Scientist: A leucine sits on a helix of our target, a DUF4440 domain-containing protein from Bacteroidota, with charged residues all around it. Our binder is a nanobody, numbered sequentially along its chain.

The target sequence is: MKKVHYFVVIFIMISISGYCQSKQQKEVTAAVELLKRGIVDADKGLLGSITADQLVYGHSNGKVQNKSEFISEILDTKTMDYSSIDLSDQTIQISGNAAVVHCIYSAETISKGAPGHLKIGVMLIWQKQHGAWKLLARQAYKV

The starting nanobody is: QVQLQESGGGLVQAGGSLRLSCAASGNIPSVDVMGWYRQAPGKEREFVAAIIWGRTTLYADSVKGRFTISRDNAKNTVYLQMNSLKPEDTAVYYCASLESRYWGQGTQVTVSS

A model of the two together, with the target as the first chain:
């Protein structure tokens, strides 16, 4: 009787945990897509909603931006306009209210009228804040 | 093709409430992100709220705590509950499928002082 109840409880907890993990992975995937959308569309409100107030946004050249600096740069489409962003080799690791996303980031850009292409490795750190996944940190590196 | 149709707009006094609905006709991917945008006369269209697959929601700072977005996948419908309305909320409200890039025709919300 007790052994059977333990086995059933363990099975239910394992199943619930697996279901929650799959659902959180889909939520983080959608948040990553919203970040891409915000960058490509230069959408101030969306970018403000998907990023944490404490955002640390590191570039492959060593530049580090806070939230307002990141958003301001994206909104300056005369200097750099992102026409498309592709994320490949994406992995998602979730630990409680934190998620680590690693991917290869390829972007087509227009810089002062000239087409360009960017390919970098990216680590994204997401934190669930008040029920929503927010980008807490991003670090890029050269591949 | 997918069409989005908003409803529930109208005239309401400040402090009042409205519930907007957005019915989709056609197939929207179940993982698509649905959202609401608004545009006041002479202003750019601005983000209001989005709902990510499941129950994750995002809000513009100007509406946080007053507006609630929700989704009924069985009815293929997205809702925007708007409480404590202010004259500054006066705008045409648009429903959008953000990843698939479909837009509705808009519904007018007018908040009188």
């Amino acid at each position: 009787m007790k052994k059977v109840h333990y086995f059933v409880v363990i099975f239910i907890m394992i199943s619930i945990s697996g279901y929650c993990q799959s659902k959180q992975q889909k939520e983080v995937t959608a948040a990553v897509e919203l970040l891409k959308r915000g960058i490509v569309d230069a959408d101030k409100g969306l970018l403000g909603s998907i990023t944490a107030d404490q955002l640390v946004y590191g570039h492959s050249n060593g530049k580090v931006q806070n939230k307002s600096e990141f958003i301001s740069e994206i909104l300056d489409t005369k200097t750099m306009d992102y026409s498309s962003i592709d994320l490949s080799d994406q992995t998602i690791q979730i630990s409680g209210n934190a998620a680590v996303v690693h991917c290869i980031y390829s972007a087509e850009t227009i810089s002062k009228g000239a087409p360009g292409h960017l390919k970098i490795g990216v680590m994204l750190i997401w934190q669930k804040q008040h029920g929503a996944w927010k980008l807490l940190a991003r670090q890029a590196y050269k591949v | 093709q997918v069409q989005l149709q908003e409803s529930g707009g109208g005239l309401v006094q400040a402090g009042g409430s409205l519930r907007l609905s957005c019915a989709a006709s056609g197939n929207i991917p179940s993982v698509d992100v649905m959202g609401w945008y608004r545009q006041a006369p002479g202003k750019e269209r601005e983000f209001v709220a989005a709902i990510i697959w499941g129950r994750t929601t995002l809000y513009a700072d100007s509406v946080k705590g007053r507006f609630t977005i929700s989704r009924d996948n069985a009815k293929n419908t997205v809702y925007l509950q708007m409480n404590s309305l202010k004259p500054e909320d006066t705008a045409v409200y648009y429903c959008a499928s953000l990843e698939s890039r479909y837009w509705g025709q808009g519904t007018q919300v007018t908040v009188s002082s």

How do the two meet?

Colleague: The structures and outcomes here all come from prediction, so they are plausible estimates and nothing is measured. That leucine is the target's Leu34, near its Glu33, Arg37 and Asp41. The binder's Val33 and Ile52 rest against Leu34, and its CDR3 loop lies by the charged group. The binder's Phe47 and Leu58 cover the helix carrying the target's Leu46 and Ile50, while its Trp53 leans on the target's Lys23 and Lys26. Each design is compared with the parent sequence, meaning the best one so far.

Scientist: What does R101P, in the binder's CDR3, do?

Colleague: It is predicted to bind worse. Arg101 forms a salt bridge with the target's Asp41, though it also lies near the like charge of the target's Arg37. Proline has no charge to offer and restricts the backbone. The design has no reliable pose, so its new contacts are unknown.

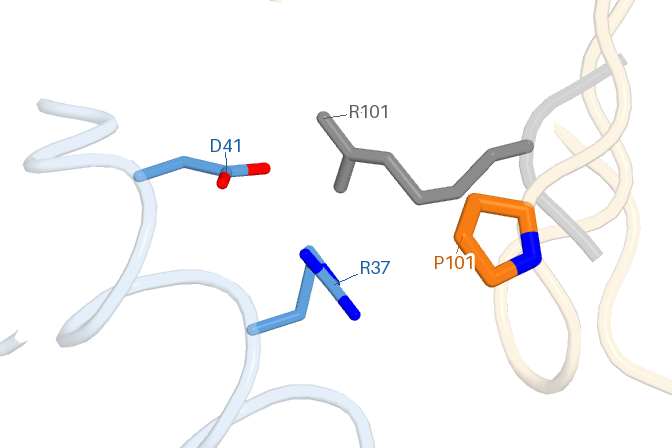
The R101P edit beside the target's Arg37 and Asp41, with the old side chain gray, the new one orange and target residues blue. Only one of the repeated predictions is pictured each time, with dashes for its possible hydrogen bonds; the text follows the consensus of the predictions, so the two can differ.

Scientist: And L98F, in the same loop?

Colleague: The modelled interaction gets weaker. The binder's Leu98 makes a backbone hydrogen bond to the target's Arg37. Phenylalanine could in principle keep that, so perhaps its larger, rigid ring fits poorly, but the placement is too uncertain to tell.

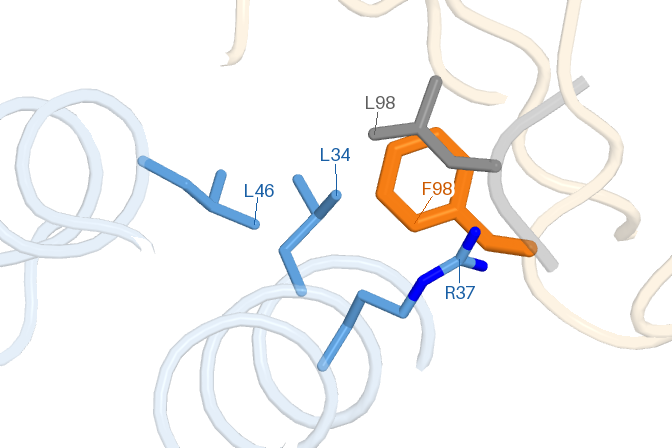
The L98F edit with the target's Leu34, Arg37 and Leu46.

Scientist: How does R101W fare?

Colleague: It underperforms in silico. Tryptophan could stack against an arginine such as the target's Arg37, but it cannot replace the salt bridge to Asp41. No dependable binding arrangement emerges.

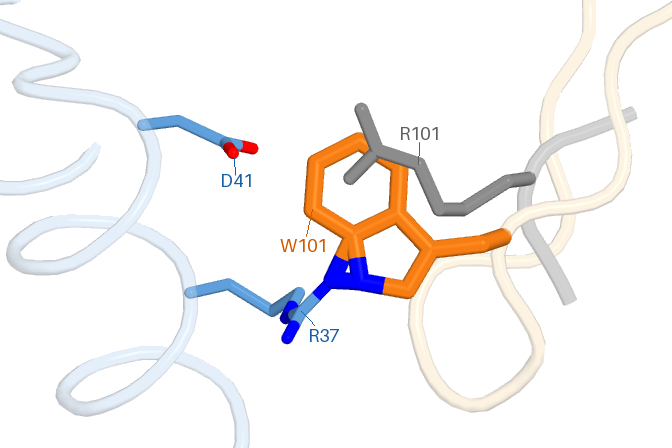
The R101W edit with the target's Arg37 and Asp41.

Scientist: What about E99L, also in CDR3?

Colleague: That design is predicted to bind far better. The binder's Glu99 lies against the target's Glu33, putting negative charges together. Leucine keeps the contact without the charge, and the neighboring Leu98 now settles against the target's Leu34 and Leu46. Relief of repulsion and better nonpolar packing probably outweigh the lost backbone hydrogen bonds, from binder positions 98 and 99 to the target's Arg37 and from the binder's Tyr59 to the target's Ser49. This becomes the parent sequence.

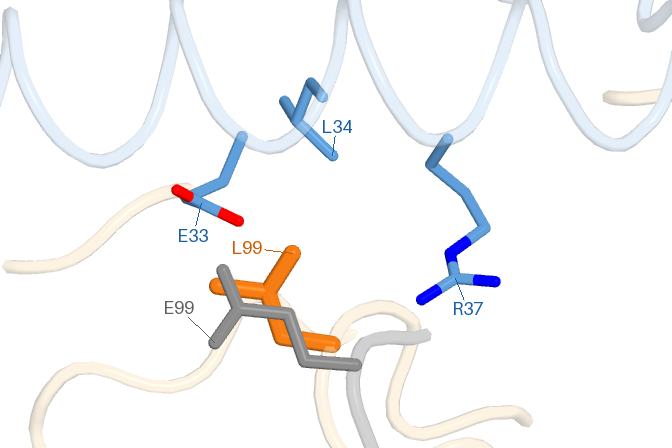
The E99L edit with the target's Glu33, Leu34 and Arg37.

Scientist: What happens with R101E on that parent sequence?

Colleague: The modelled interface deteriorates sharply. Here Arg101 rests along the target's Arg37 as well as pairing with Asp41. Glutamate might attract Arg37, but it would face Asp41 with the same charge. That is a plausible cause, although there is no trustworthy pose to check it against.

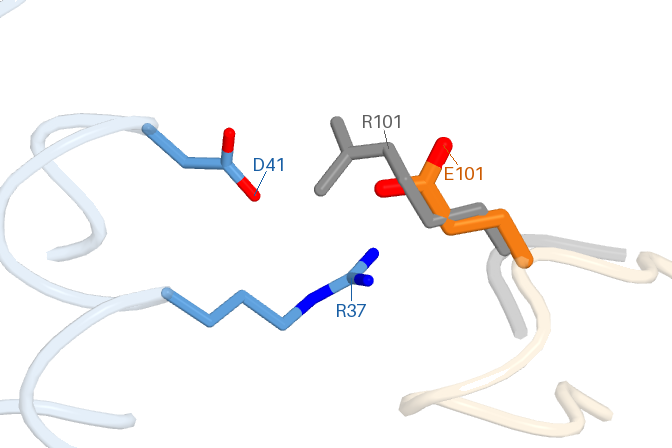
The R101E edit with the target's Arg37 and Asp41.

Scientist: What does V33L do, in CDR1?

Colleague: It is computed to be highly unfavorable. The binder's Val33 nestles against the target's Leu34. Leucine is also nonpolar, but it is longer and branches farther from the backbone, so it may crowd a spot that valine already fills. The prediction leaves its position unresolved.

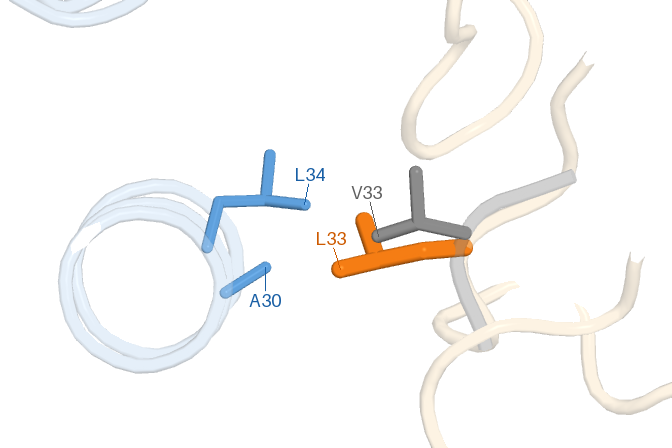
The V33L edit with the target's Ala30 and Leu34.

Scientist: And R101V?

Colleague: The modelled interaction gets much weaker. Valine only grazes the target's Arg37, and the salt bridge to Asp41 is gone. The binder's Leu98 regains its backbone hydrogen bond to Arg37 but leaves the target's Leu46. A short, neutral side chain seems unable to hold the loop as arginine does.

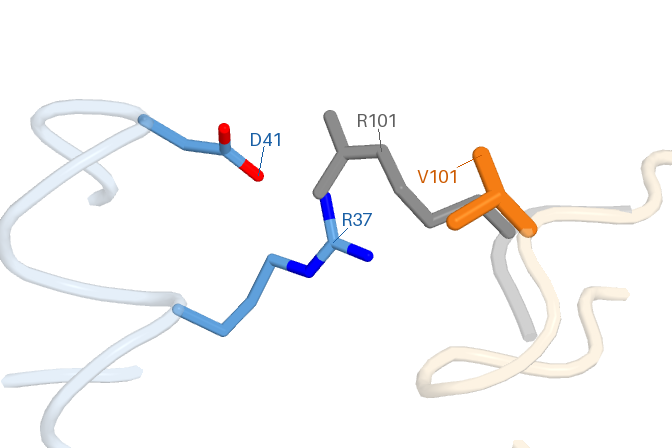
The R101V edit with the target's Arg37 and Asp41.

Scientist: How does T56R, in CDR2, compare?

Colleague: It is predicted to bind worse. In the parent sequence, Thr56 touches the target's Ala132. Arginine trades that for contact and a salt bridge with the target's Glu27, plus a hydrogen bond to the backbone of its Gly131. It also comes near the target's Lys128. That repulsion, or the cost of ordering a long side chain, may outweigh the new bonds.

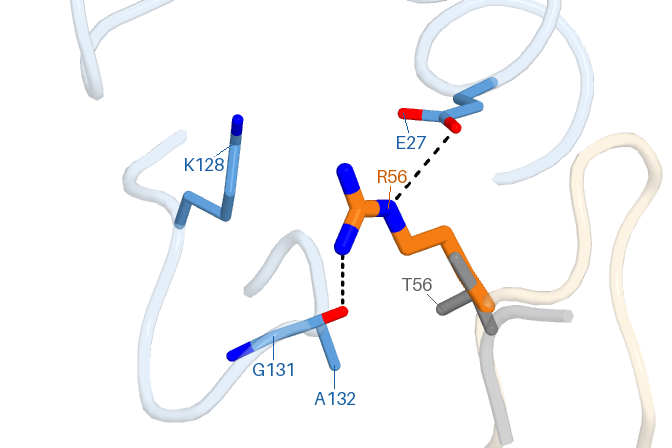
The T56R edit with the target's Glu27, Lys128, Gly131 and Ala132.

Scientist: What comes of R101G?

Colleague: It underperforms badly in silico, and the complex cannot be placed with confidence. Glycine leaves no side chain to reach the target's Asp41 or lie along its Arg37, and it may loosen the loop too.

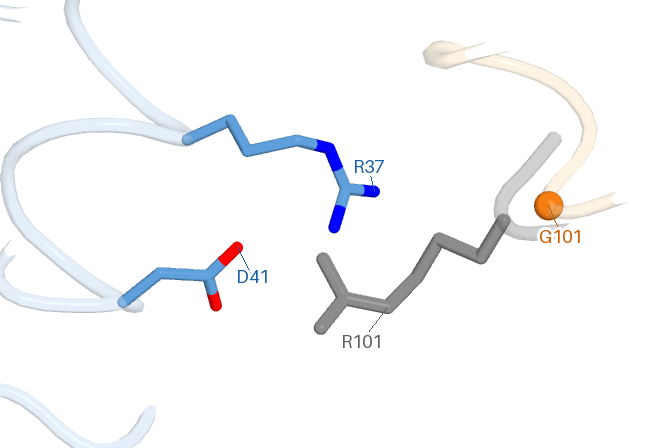
The R101G edit with the target's Arg37 and Asp41.

Scientist: And R101M?

Colleague: The modelled interface deteriorates greatly. Methionine is long and flexible, and it keeps the contact with the target's Arg37 while removing the like-charge pairing. Yet it loses the salt bridge to Asp41, and the binder's Leu98 slips off the target's Leu46. Since every replacement so far lacks a positive charge, I infer that pairing with Asp41 is worth more than avoiding repulsion from Arg37.

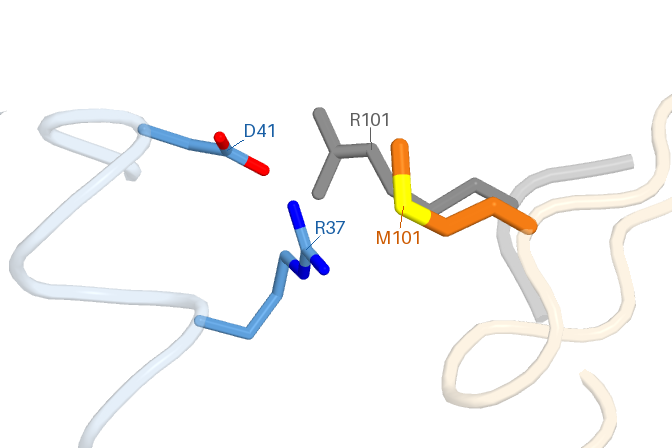
The R101M edit with the target's Arg37 and Asp41.

Scientist: What is the effect of L98G?

Colleague: Predicted binding is far worse. In the parent sequence, Leu98 spans the target's Leu34 and Leu46. Glycine would leave that nonpolar patch uncovered, which may be why the design finds no settled pose.

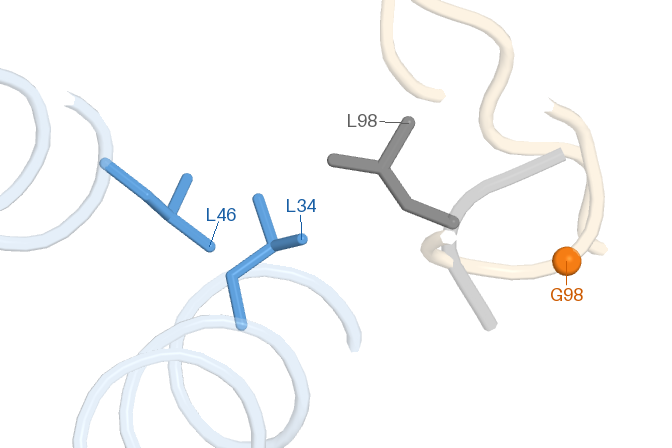
The L98G variant laid onto the earlier design's pose, with the target's Leu34 and Leu46.

Scientist: What about Y59N, in CDR2?

Colleague: The modelled interaction is about the same. The binder's Tyr59 only brushes the target's Ser49, and asparagine does likewise, so the ring appears to contribute little. The parent sequence keeps tyrosine.

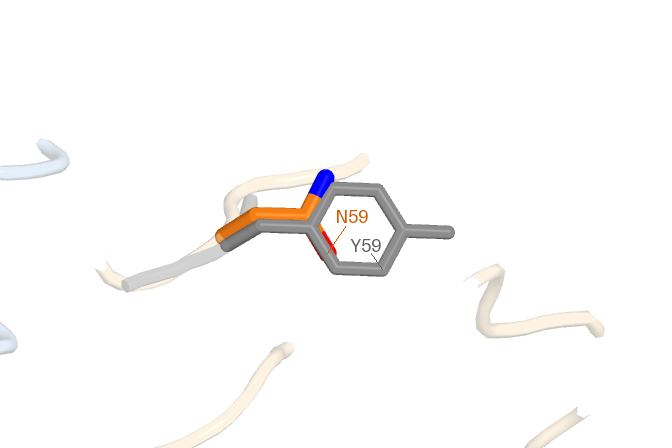
The Y59N edit, with no target residue close enough to be drawn.

Scientist: How does L98E turn out?

Colleague: It is computed to be strongly unfavorable, with no reliable docking. Glutamate would put a charge where leucine meets the target's Leu34 and Leu46, and shedding water from a charge is costly. Together with phenylalanine and glycine, this suggests that the position needs both nonpolar character and a leucine-like shape.

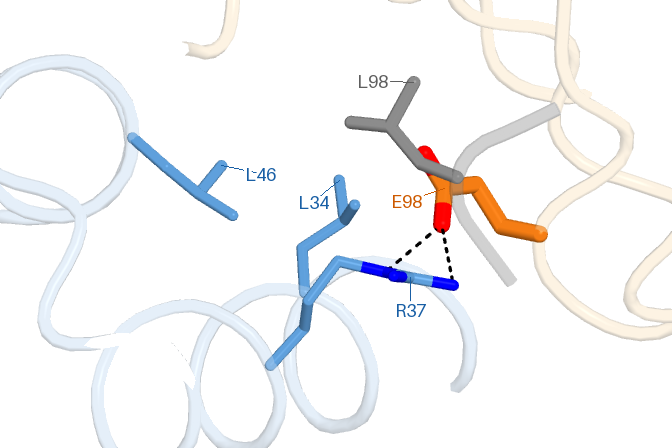
The L98E edit with the target's Leu34, Arg37 and Leu46.

Scientist: And T56S, in CDR2?

Colleague: The modelled interface improves. Serine gives up threonine's contact with the target's Ala132 and forms a hydrogen bond to the backbone of its Gly131. Dropping the methyl group may let the hydroxyl approach that loop. Arginine reaches the same backbone, so the advantage probably lies in making the bond without added bulk or charge. This design, with E99L and T56S, is the new parent sequence.

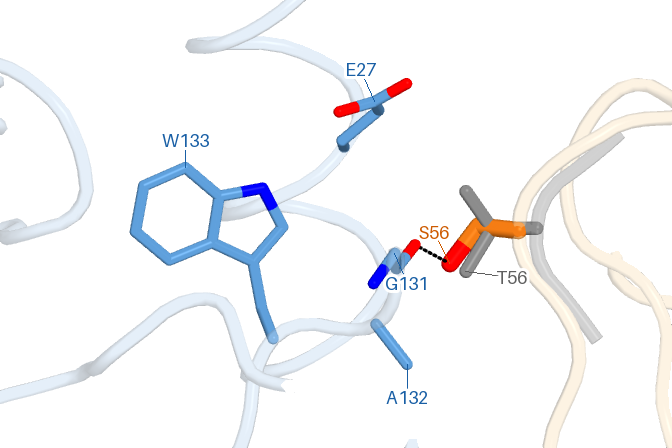
The T56S edit with the target's Glu27, Gly131, Ala132 and Trp133.

Scientist: What does P29D do, in CDR1?

Colleague: It outperforms the parent sequence in silico. Neither proline nor aspartate keeps a consistent contact with the target, so local contacts do not explain the result. Elsewhere, the binder's Leu99 gains contact with the target's Leu34, which could reflect an indirect shift of the loops. P29D joins the parent sequence.

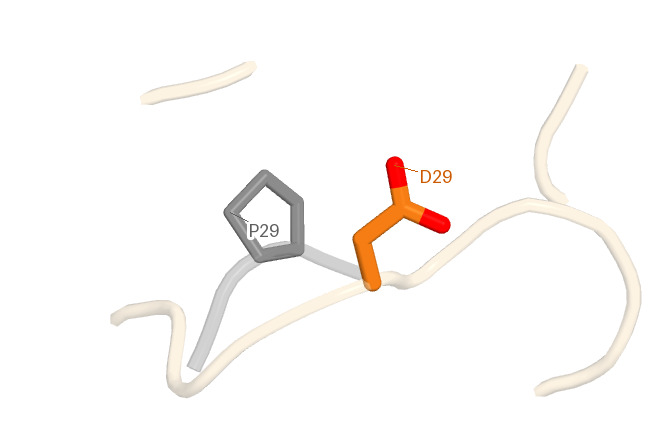
The P29D edit, with the old binder laid onto the new pose and no target residue close enough to be drawn.

Scientist: How about L99Y?

Colleague: The modelled interaction becomes far weaker. By now the binder's Leu99 touches the target's Glu33 and Leu34 and has a backbone hydrogen bond to its Arg37. Tyrosine keeps only the Glu33 contact, and the binder's Phe47 loses a contact that the parent sequence makes with the target's Ser49. Removing glutamate's charge is apparently only part of what this position needs, since the bulky ring seems to fit less well than leucine.

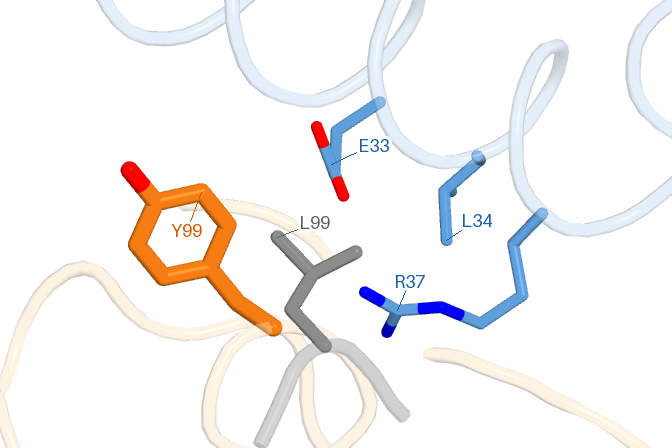
The L99Y edit with the target's Glu33, Leu34 and Arg37.

Scientist: And Y59S?

Colleague: Predicted binding is essentially unchanged. Like tyrosine and asparagine, serine just skims the target's Ser49, consistent with a tolerant position at the rim. The edit is not carried forward.

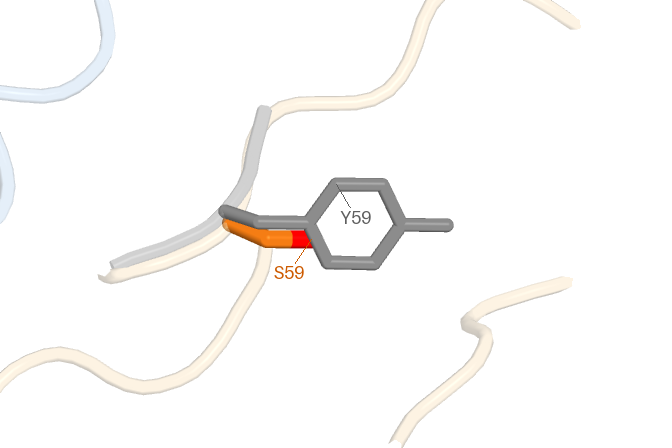
The Y59S edit, with no target residue close enough to be drawn.

Scientist: Which design is the best overall?

Colleague: The one carrying E99L, T56S and P29D. It is predicted to bind far better than the starting nanobody, and its interface is modelled with confidence.

Its sequence is: QVQLQESGGGLVQAGGSLRLSCAASGNIDSVDVMGWYRQAPGKEREFVAAIIWGRSTLYADSVKGRFTISRDNAKNTVYLQMNSLKPEDTAVYYCASLLSRYWGQGTQVTVSS

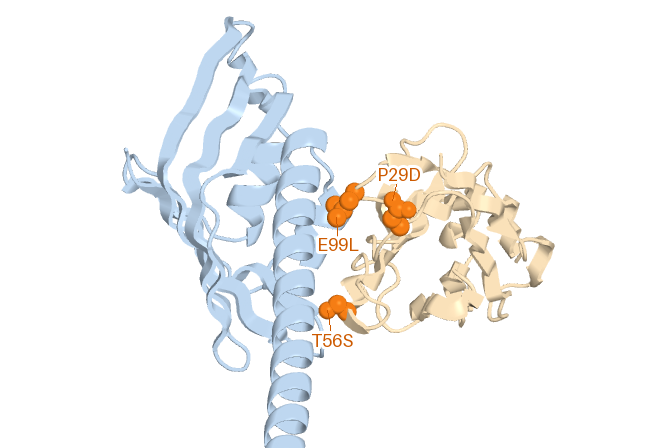
The whole final complex, with the target pale blue, the binder pale orange and the side chains that differ from the start as orange spheres.

Scientist: So what does this target want from a binder?

Colleague: The predictions favor compact, nonpolar side chains around the target's Leu34, supplied by the binder's Val33, Ile52, Leu98 and Leu99. They also favor Arg101, whose positive charge pairs with the target's Asp41, and a small hydroxyl at binder position 56 for the backbone of the target's Gly131. Aspartate is preferred to proline at binder position 29 for reasons that remain unclear, while position 59 accepts the polar replacements tried.

The binder's Tyr37 hydrogen bonds to the target's Asp43, its Phe47 and Leu58 cover the target's helix from Gly45 to Ile50, and its Trp53 meets the target's Lys23 and Lys26. Those contacts persist, but no edit tests them, or Ile52.

On the binder, the predictions argue against a negative charge at 99 facing the target's Glu33, aromatic rings at 98 or 99, and glycine or glutamate at 98. They also disfavor lengthening Val33 to leucine, placing arginine at 56 near the target's Lys128, and giving up the positive charge at 101.